Self-Study: Reading a Binder Interface, One Change at a Time

How does a small protein hold on to a surface that is greasy in one place and polar in the next? This site sets that problem: exposed strands present tryptophan, leucine and valine side chains, while nearby loops offer histidines and backbone groups that can hydrogen-bond. A binder has to cover the first without neglecting the second.

The target is a DUF4399 domain-containing protein from Chromobacterium, and the binder is a 75-residue minibinder. Every structure and outcome here is computed, so a stronger or weaker binder means a predicted shift in binding, not one seen in an experiment.

Target sequence: MALLALACCAPAQAADAPAPKLVIESPVDGQAVGNALIVRFHAEQIRLAPRYAPAGEPVPAALRGVGHLHVYLDGAAWHWVHATPDPLVLVGLPPGPHQLRLELAAPNHQPLDARQVSFSVSAGDSRRAH
Starting binder: GMKRYRIEIPIYRYEGDRVKYVRTETAEIDIPDDVYDPDAPYPPDLRDYVERELPIELENGERVANVKVTEELPQ

Modelled complex:
């Protein structure tokens, strides 16, 4: 009697590596910031690099484990790629509320994860004229 | 080809754990179509191109933040 099959080590199930994940470390939601802001983040199970593949095509094996960020600020038409592990620096934002969306993407631009954070830019109370 | 653009180049520096905004420079620059395509859905990270191809005077420790294309210029 052959014990079938439990095939308990089916290699196709070896996708036990966690899916890539994006975490925004700062700012925290609702944080008040000045006119220059460091957005600190990290990505798990993926390395950020400026390597790309055509949209709609499979990611080549040589680019496995690589990704980049799409950066959307306040829903503006201008959005851009951040493709290094360095923190994202935002400067020159007008005072008031802002929303940042970071989208972690594969080299073919397929979305892998996304995070949003809301913050406010302060007008700088200590410099008010009297 | 190439097209000519007006760009904004925000400059910052680190001070310890924080950043300080230094200035934004405005420049006009020719950008090859294979470096920047205004019709592509994801504009590339232009920081390296700008640091390499423009004679921007950066002091030690100054970095370029996200470069924004604000206008395509005629010829």
């Amino acid at each position: 009697m052959a014990l079938l099959a439990l095939a308990c080590c089916a290699p196709a199930q070896a996708a036990d590596a966690p899916a890539p994940k994006l975490v925004i470390e700062s700012p925290v939601d609702g944080q008040a910031v000045g006119n220059a802001l460091i957005v600190r983040f990290h990505a798990e199970q993926i390395r950020l690099a400026p390597r790309y593949a055509p949209a709609g095509e499979p990611v080549p094996a040589a680019l496995r484990g690589v990704g980049h960020l799409h950066v959307y600020l306040d829903g503006a038409a201008w959005h851009w790629v951040h493709a290094t592990p360095d923190p994202l620096v935002l400067v020159g934002l007008p005072p008031g509320p802002h929303q940042l969306r970071l989208e972690l993407a594969a080299p073919n631009h397929q979305p892998l994860d996304a995070r949003q954070v809301s913050f406010s830019v302060s007008a700088g109370d200590s410099r008010r004229a009297h | 080809g190439m097209k000519r653009y007006r760009i904004e180049i925000p400059i910052y520096r680190y001070e310890g754990d924080r950043v300080k905004y230094v200035r934004t420079e405005t420049a006009e620059i020719d950008i090859p179509d294979d470096v920047y395509d205004p019709d592509a859905p994801y504009p590339p990270d232009l920081r390296d191109y700008v640091e390499r191809e423009l004679p921007i005077e950066l002091e030690n420790g100054e970095r370029v933040a996200n470069v924004k294309v604000t206008e395509e210029l005629p010829q």

In the starting model, the binder's Tyr12, Val19 and Tyr21 lie on the target's strands, its Tyr42 and Pro43 sit among the target's histidines, and its Lys68 and Val69 rest on the target's Trp78. Each variant below is compared with the incumbent, the best design so far.

1. Q: Tyr14, on the binder's first strand, rests against the target's Ile38. What does tryptophan in place of Tyr14 do? A: The variant is predicted to bind about as tightly as the incumbent, which stays. Trp14 still rests on Ile38, while three contacts elsewhere fade, including that of the binder's Tyr36 with the target's Trp78. Probably the larger ring simply repeats the job tyrosine already does.

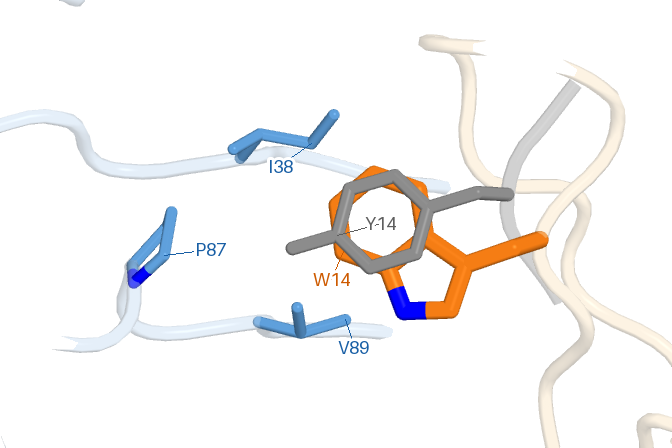
Tryptophan in place of Tyr14, with the new side chain in orange, the old one in gray and the target's Ile38, Pro87 and Val89 in blue. Here and below, any dashes link polar atoms that lie close in one sampled model; the text follows the consensus of the predictions, so the two can differ.

2. Q: Two loop residues change together: phenylalanine in place of Tyr36, which touches the target's Trp78, and tryptophan in place of Asn66, which touches the target's Trp80. What follows? A: This variant is expected to be a much stronger binder and becomes the incumbent. Phe36 has no steady contact, but Trp66 spans the target's Trp78, Trp80, Leu90 and Val91. A broad aromatic ring plausibly suits this greasy patch better than a small polar amide, though the two changes are not tested apart.

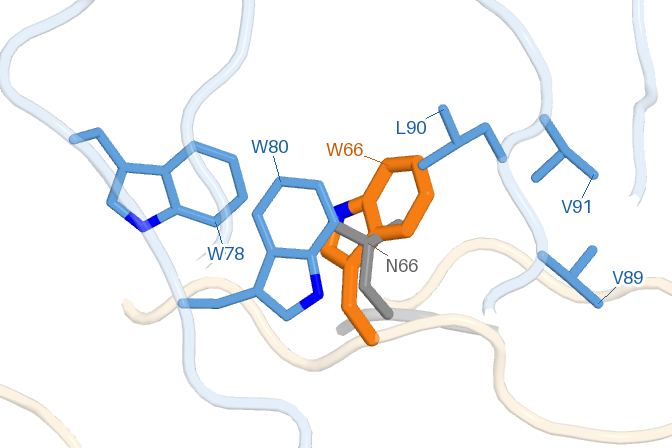
Tryptophan in place of Asn66, beside the target's Trp78, Trp80, Val89, Leu90 and Val91.

3. Q: Tyr12, on the first strand, lies on the target's Val89. What if phenylalanine takes the place of Tyr12, removing only the hydroxyl? A: The variant is predicted to bind more tightly, and it is the new incumbent. Phe12 keeps the Val89 contact, and the backbone of the binder's Asp17 gains a hydrogen bond to the target's Arg40. A likely reason is that a purely greasy ring is more at home against valine.

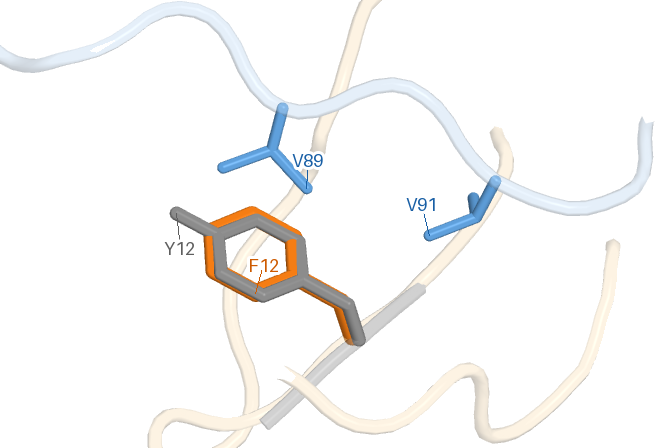
Phenylalanine in place of Tyr12, near the target's Val89 and Val91.

4. Q: Three changes come at once: aspartate in place of Pro10, which grazes the target's Val91; isoleucine in place of Pro41, whose backbone hydrogen-bonds to the target's His79; and leucine in place of Ala65, which grazes the target's Val89 and Val91. How does the variant fare? A: It is expected to be a far weaker binder, so the incumbent stays. The binder shifts on the target. Asp10 only brushes the target's His130, Ile41 finds nothing steady, and Leu65 settles on Val89, where Phe12 loses its place. Crowding by the larger Leu65 may contribute, but the three effects cannot be separated.

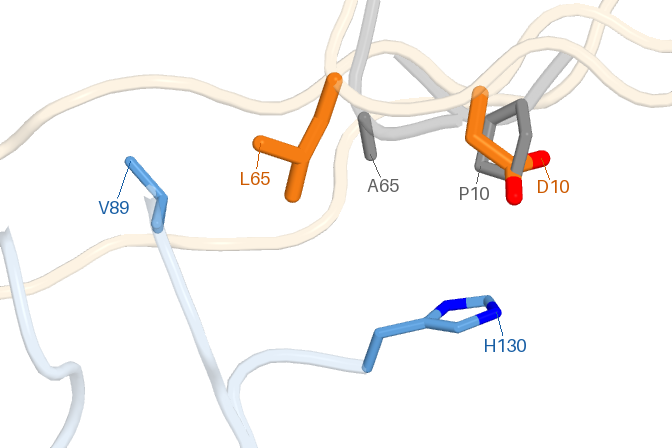
Leucine in place of Ala65 and aspartate in place of Pro10, with the old binder laid onto the new pose and the target's Val89 and His130 drawn.

5. Q: Arg47, on the binder's helix, hydrogen-bonds to the target's His82 and Thr84. What does glutamate in place of Arg47 do? A: The variant is predicted to bind more weakly; the incumbent is kept. Glu47 makes no steady contact, and the neighboring loop rearranges, with Tyr42 leaving the target's His70 for Ala55. The loss of Arg47's hydrogen bonds is the likely cause.

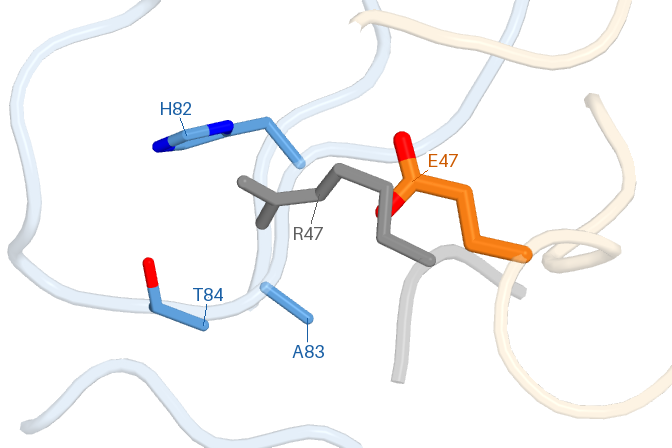
Glutamate in place of Arg47, near the target's His82, Ala83 and Thr84.

6. Q: Glutamine goes in place of Phe12, which lies on the target's Val89, and isoleucine in place of Arg18, which only grazes the target's Ile38. What is the result? A: A far weaker binder is expected, and the incumbent stands. The model finds no placement reliable enough for new contacts to be read. Polar glutamine is probably a poor partner for valine, but the share owed to Arg18 is unknown.

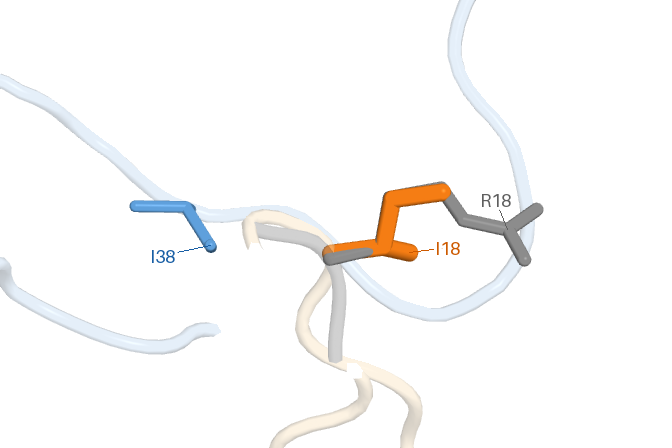
Isoleucine in place of Arg18, with the variant laid onto the earlier design's pose and the target's Ile38 drawn.

7. Q: Here methionine replaces Tyr14, which lightly touches the target's Pro87 and Val89; phenylalanine replaces Tyr21, which lies on the target's Val91 and Gly92; and glutamine replaces Arg47, with its hydrogen bonds to the target's His82 and Thr84. What happens? A: The variant is predicted to bind far more weakly, leaving the incumbent in place. Phe21 keeps its contacts and adds the target's Asn35, but Met14 and Gln47 hold nothing steadily, and the whole pose moves. The missing Arg47 hydrogen bonds probably matter, though the blame cannot be divided.

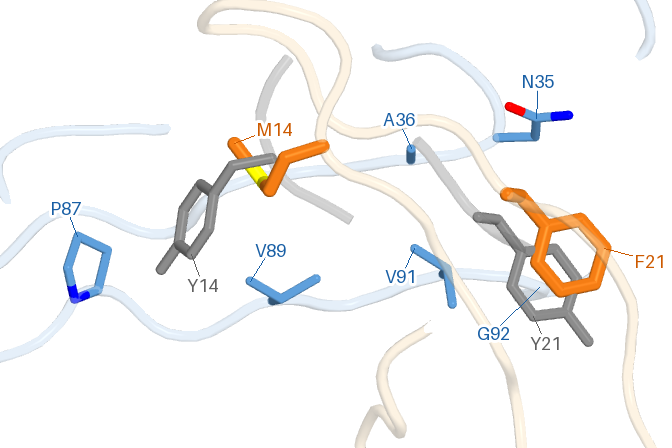
Phenylalanine in place of Tyr21 and methionine in place of Tyr14, with the target's Asn35, Ala36, Pro87, Val89, Val91 and Gly92.

8. Q: Val19, on the second strand, touches the target's Ala36, Leu37, Ile38 and Val89; Trp66 covers Trp78, Trp80, Leu90 and Val91. What if isoleucine replaces Val19 and serine replaces Trp66? A: This is expected to be a far weaker binder, and the incumbent remains. The pose shifts: Ile19 now meets the target's Ile38, Arg40 and Pro87, while Ser66 hydrogen-bonds to His82. Small, polar serine likely cannot cover the greasy patch, though Ile19 may share the fault.

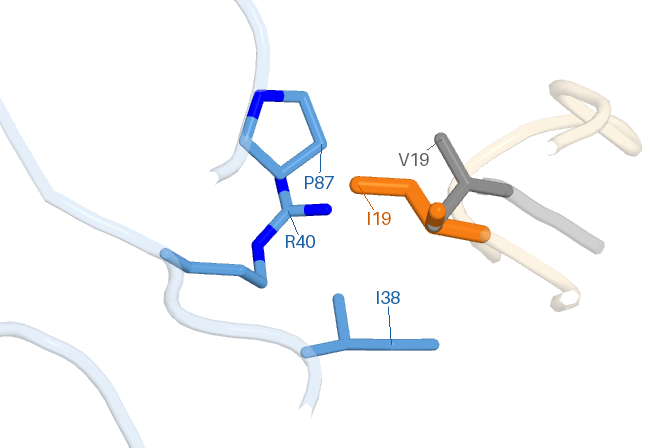
Isoleucine in place of Val19, with the old binder laid onto the new pose and the target's Ile38, Arg40 and Pro87 drawn.

9. Q: Tryptophan goes in place of Arg47, which hydrogen-bonds to the target's His82 and Thr84, and aspartate in place of Lys68, whose side chain lies along the target's Trp78. Does the pair help or hurt? A: It is predicted to bind more weakly than the incumbent, which stays. The pose shifts, Trp47 makes no steady contact, and Asp68 only brushes the target's Trp78 and His79. The shorter Asp68 probably covers Trp78 less well, but the loss at Arg47 is mixed in.

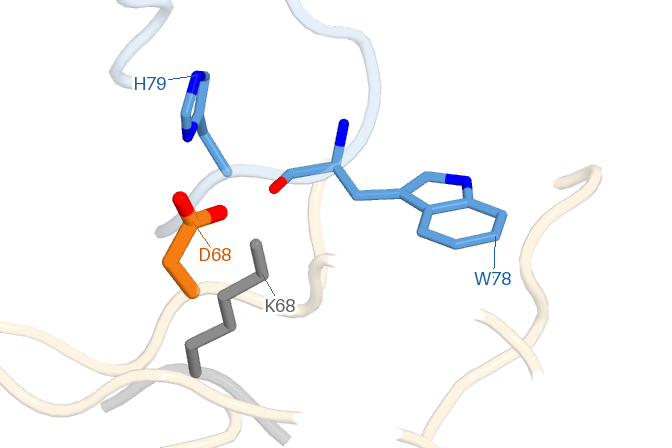
Aspartate in place of Lys68, near the target's Trp78 and His79.

10. Q: Three light contacts are altered: arginine in place of Lys20, near the target's Ala36; lysine in place of Pro43, near Val81; and methionine in place of Ala65, near Val89 and Val91. What is the outcome? A: The variant is expected to be a far weaker binder; the incumbent holds. No dependable pose emerges, so the contacts do not explain which change is responsible.

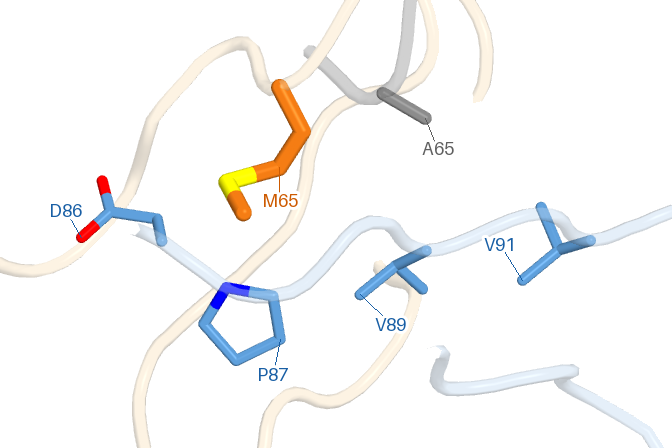
Methionine in place of Ala65, near the target's Asp86, Pro87, Val89 and Val91.

11. Q: Lysine replaces Glu15, which touches nothing steadily; glutamate replaces Lys20, which grazes the target's Ala36; and histidine replaces Tyr42, which sits against the target's His70, His79 and His109. What now? A: The variant is predicted to bind more tightly and becomes the incumbent. His42 keeps all three neighbors and adds a hydrogen bond to His79, while Pro43 settles on the target's His79 and Val81. Two backbone hydrogen bonds, from Asp17 and Pro41, are lost. The extra polar contact at His42 is a plausible source of the gain, but the changes are never separated.

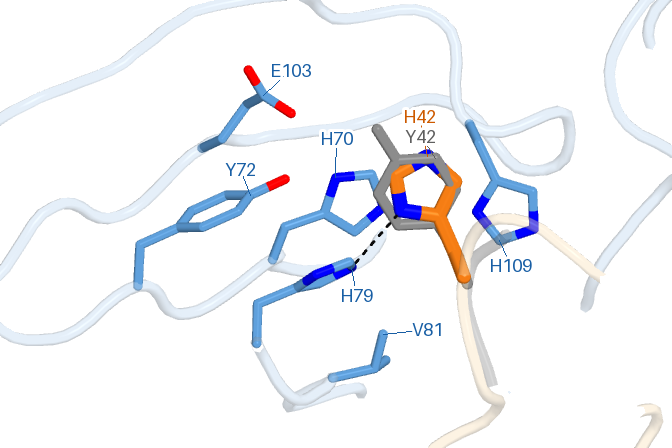
Histidine in place of Tyr42, among the target's His70, Tyr72, His79, Val81, Glu103 and His109.

12. Q: Asp45 is busy: its backbone hydrogen-bonds to the target's Tyr52, its side chain hydrogen-bonds to the backbone of Ala83, and it also touches Val81 and Ala83. What does asparagine in place of Asp45 do? A: A far weaker binder is expected, so the incumbent stays. Asn45 keeps none of these contacts steadily, and Arg47 loses its hydrogen bond to the target's Thr84. Since asparagine is nearly the same size, the missing negative charge is the likely reason.

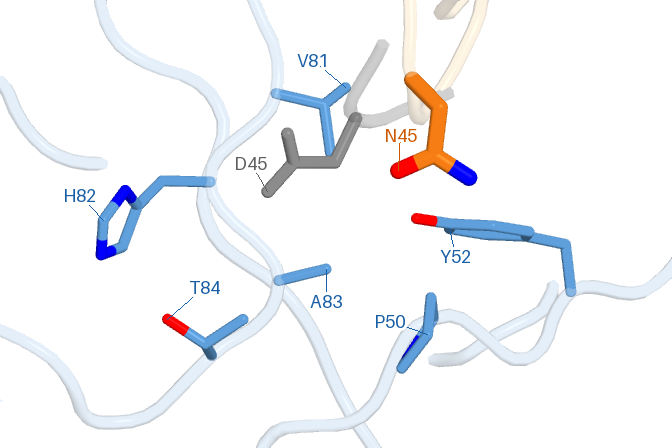
Asparagine in place of Asp45, with the target's Pro50, Tyr52, Val81, His82, Ala83 and Thr84.

13. Q: Tryptophan goes in place of Pro44, which touches the target's Tyr52, and tyrosine in place of Trp66, which covers the target's Trp78, Trp80, Leu90 and Val91. How does this compare? A: The variant is predicted to bind more weakly, and the incumbent is retained. Trp44 merely grazes the target's Val81, Tyr66 keeps only Trp80 and Leu90, and His42 loses its contacts with His70 and His79. The smaller ring at 66 probably covers less, although Trp44 may also disturb the loop.

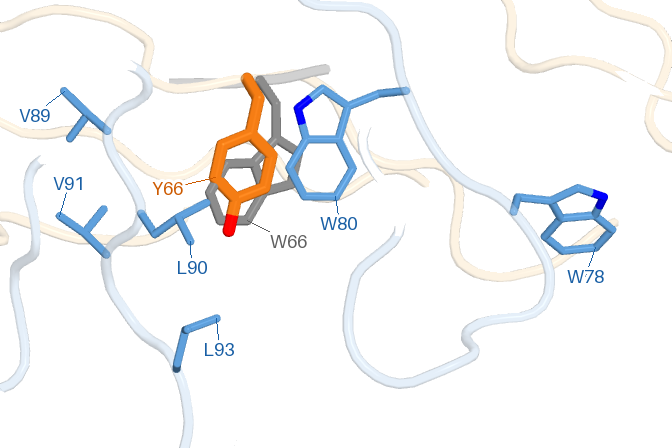
Tyrosine in place of Trp66, with the target's Trp78, Trp80, Val89, Leu90, Val91 and Leu93.

14. Q: Threonine replaces Val19, which touches the target's Ala36, Leu37, Ile38 and Val89; methionine replaces Pro41, which grazes Ala55 and His79; and valine replaces His42, with its hydrogen bond to His79. What follows? A: This variant is expected to be a far weaker binder, and the incumbent stays. The model offers no trustworthy pose to inspect. Valine cannot replace the side-chain hydrogen bond of His42, which may be part of the reason, but the three changes are tangled together.

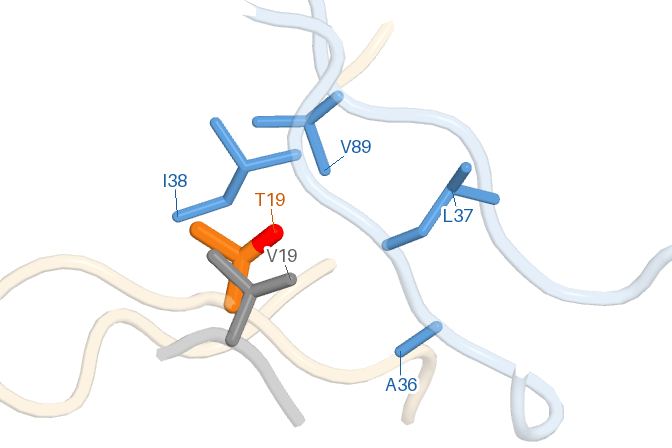
Threonine in place of Val19, with the variant laid onto the earlier design's pose and the target's Ala36, Leu37, Ile38 and Val89 drawn.

15. Q: Lysine in place of Arg47 preserves the positive charge. Is that enough to stand in for hydrogen bonds to the target's His82 and Thr84? A: Apparently not: the variant is predicted to bind far more weakly, and the incumbent remains. Lys47 makes no steady contact, and His42 loses its hold on the target's His70 and His79. Charge alone seems insufficient; the arginine's hydrogen bonds are likely what count.

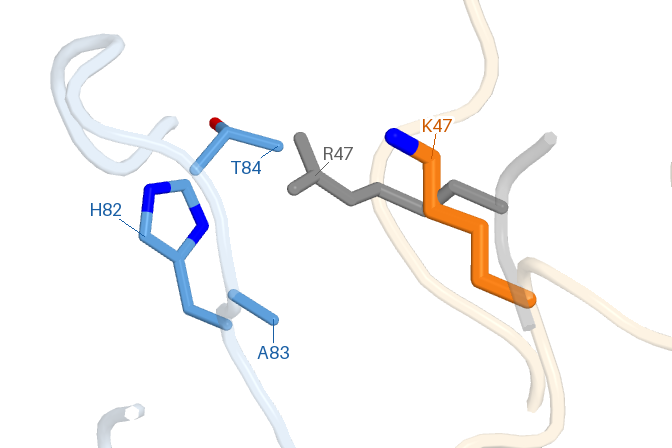
Lysine in place of Arg47, near the target's His82, Ala83 and Thr84.

16. Q: Arg23, on the second strand, has no steady contact with the target. What does histidine in place of Arg23 change? A: Next to nothing: predicted binding is about the same, and the incumbent stays. His23 touches nothing steadily either, which probably explains the indifference.

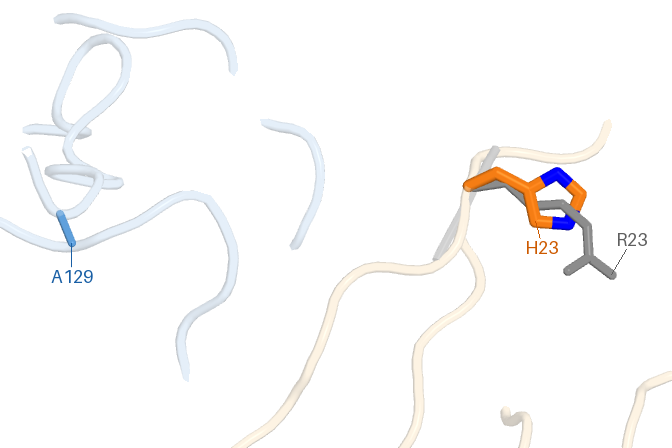
Histidine in place of Arg23, with the target's Ala129 drawn.

17. Q: Glutamate goes in place of Phe12, which lies on the target's Val89, and tryptophan in place of Ala65, which grazes Trp80, Val89 and Val91. What is the effect? A: The variant is expected to be a far weaker binder, and the incumbent is unchanged. No reliable pose appears. A charged side chain is probably ill suited to valine, but bulky Trp65 may be equally at fault.

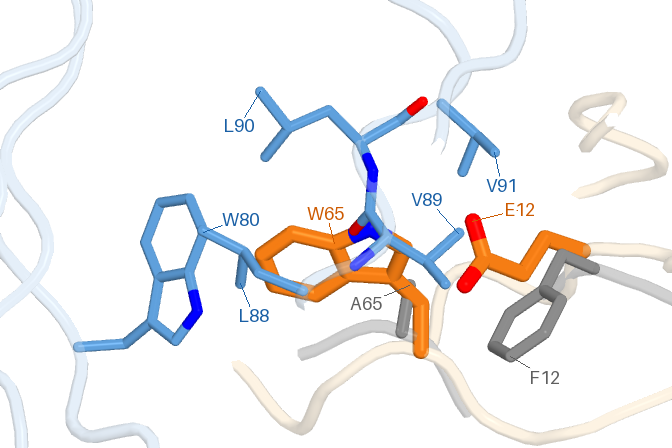
Tryptophan in place of Ala65 and glutamate in place of Phe12, with the variant laid onto the earlier design's pose and the target's Trp80, Leu88, Val89, Leu90 and Val91 drawn.

The overall best is therefore the variant from question 11, which carries Phe12, Lys15, Glu20, Phe36, His42 and Trp66. It is predicted to bind much more tightly than the starting design.

Final binder: GMKRYRIEIPIFRYKGDRVEYVRTETAEIDIPDDVFDPDAPHPPDLRDYVERELPIELENGERVAWVKVTEELPQ

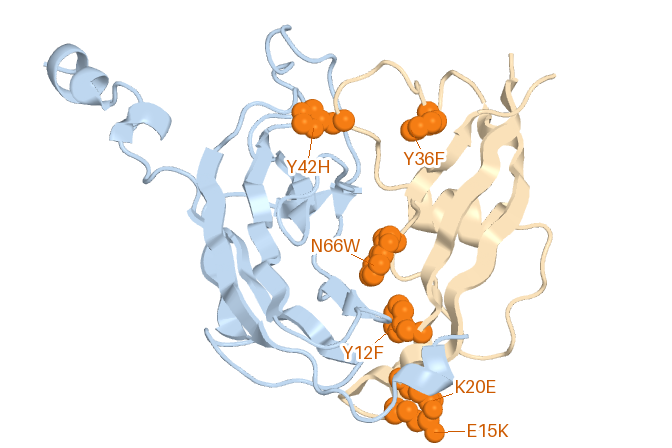
The whole final complex, with the target in pale blue, the binder in pale orange and the side chains that differ from the start as orange spheres.

What does this target want from a binder? The predictions favor a greasy face on the strands. At position 12, phenylalanine is preferred to tyrosine in a direct comparison, and glutamine and glutamate appear only in much weaker variants, each alongside another change. Val19 fits its pocket of small, greasy neighbors; isoleucine and threonine there also come only in weaker combinations. At position 66, a broad tryptophan over the target's Trp78 and Trp80 looks best, with serine and tyrosine both in losing pairs.

The polar rim calls for precision. The clearest lessons are Asp45, where even asparagine is costly, and Arg47, where glutamate and lysine each fail alone. Histidine at 42 looks favorable, though its gain is shared with two other changes. Lys68 usefully lines Trp78, but its replacement is tested only in a pair. Avoid bulk at position 65, with the caution that leucine, methionine and tryptophan are never tried there alone. Position 23 appears free to vary, and position 14 accepts tryptophan without gain.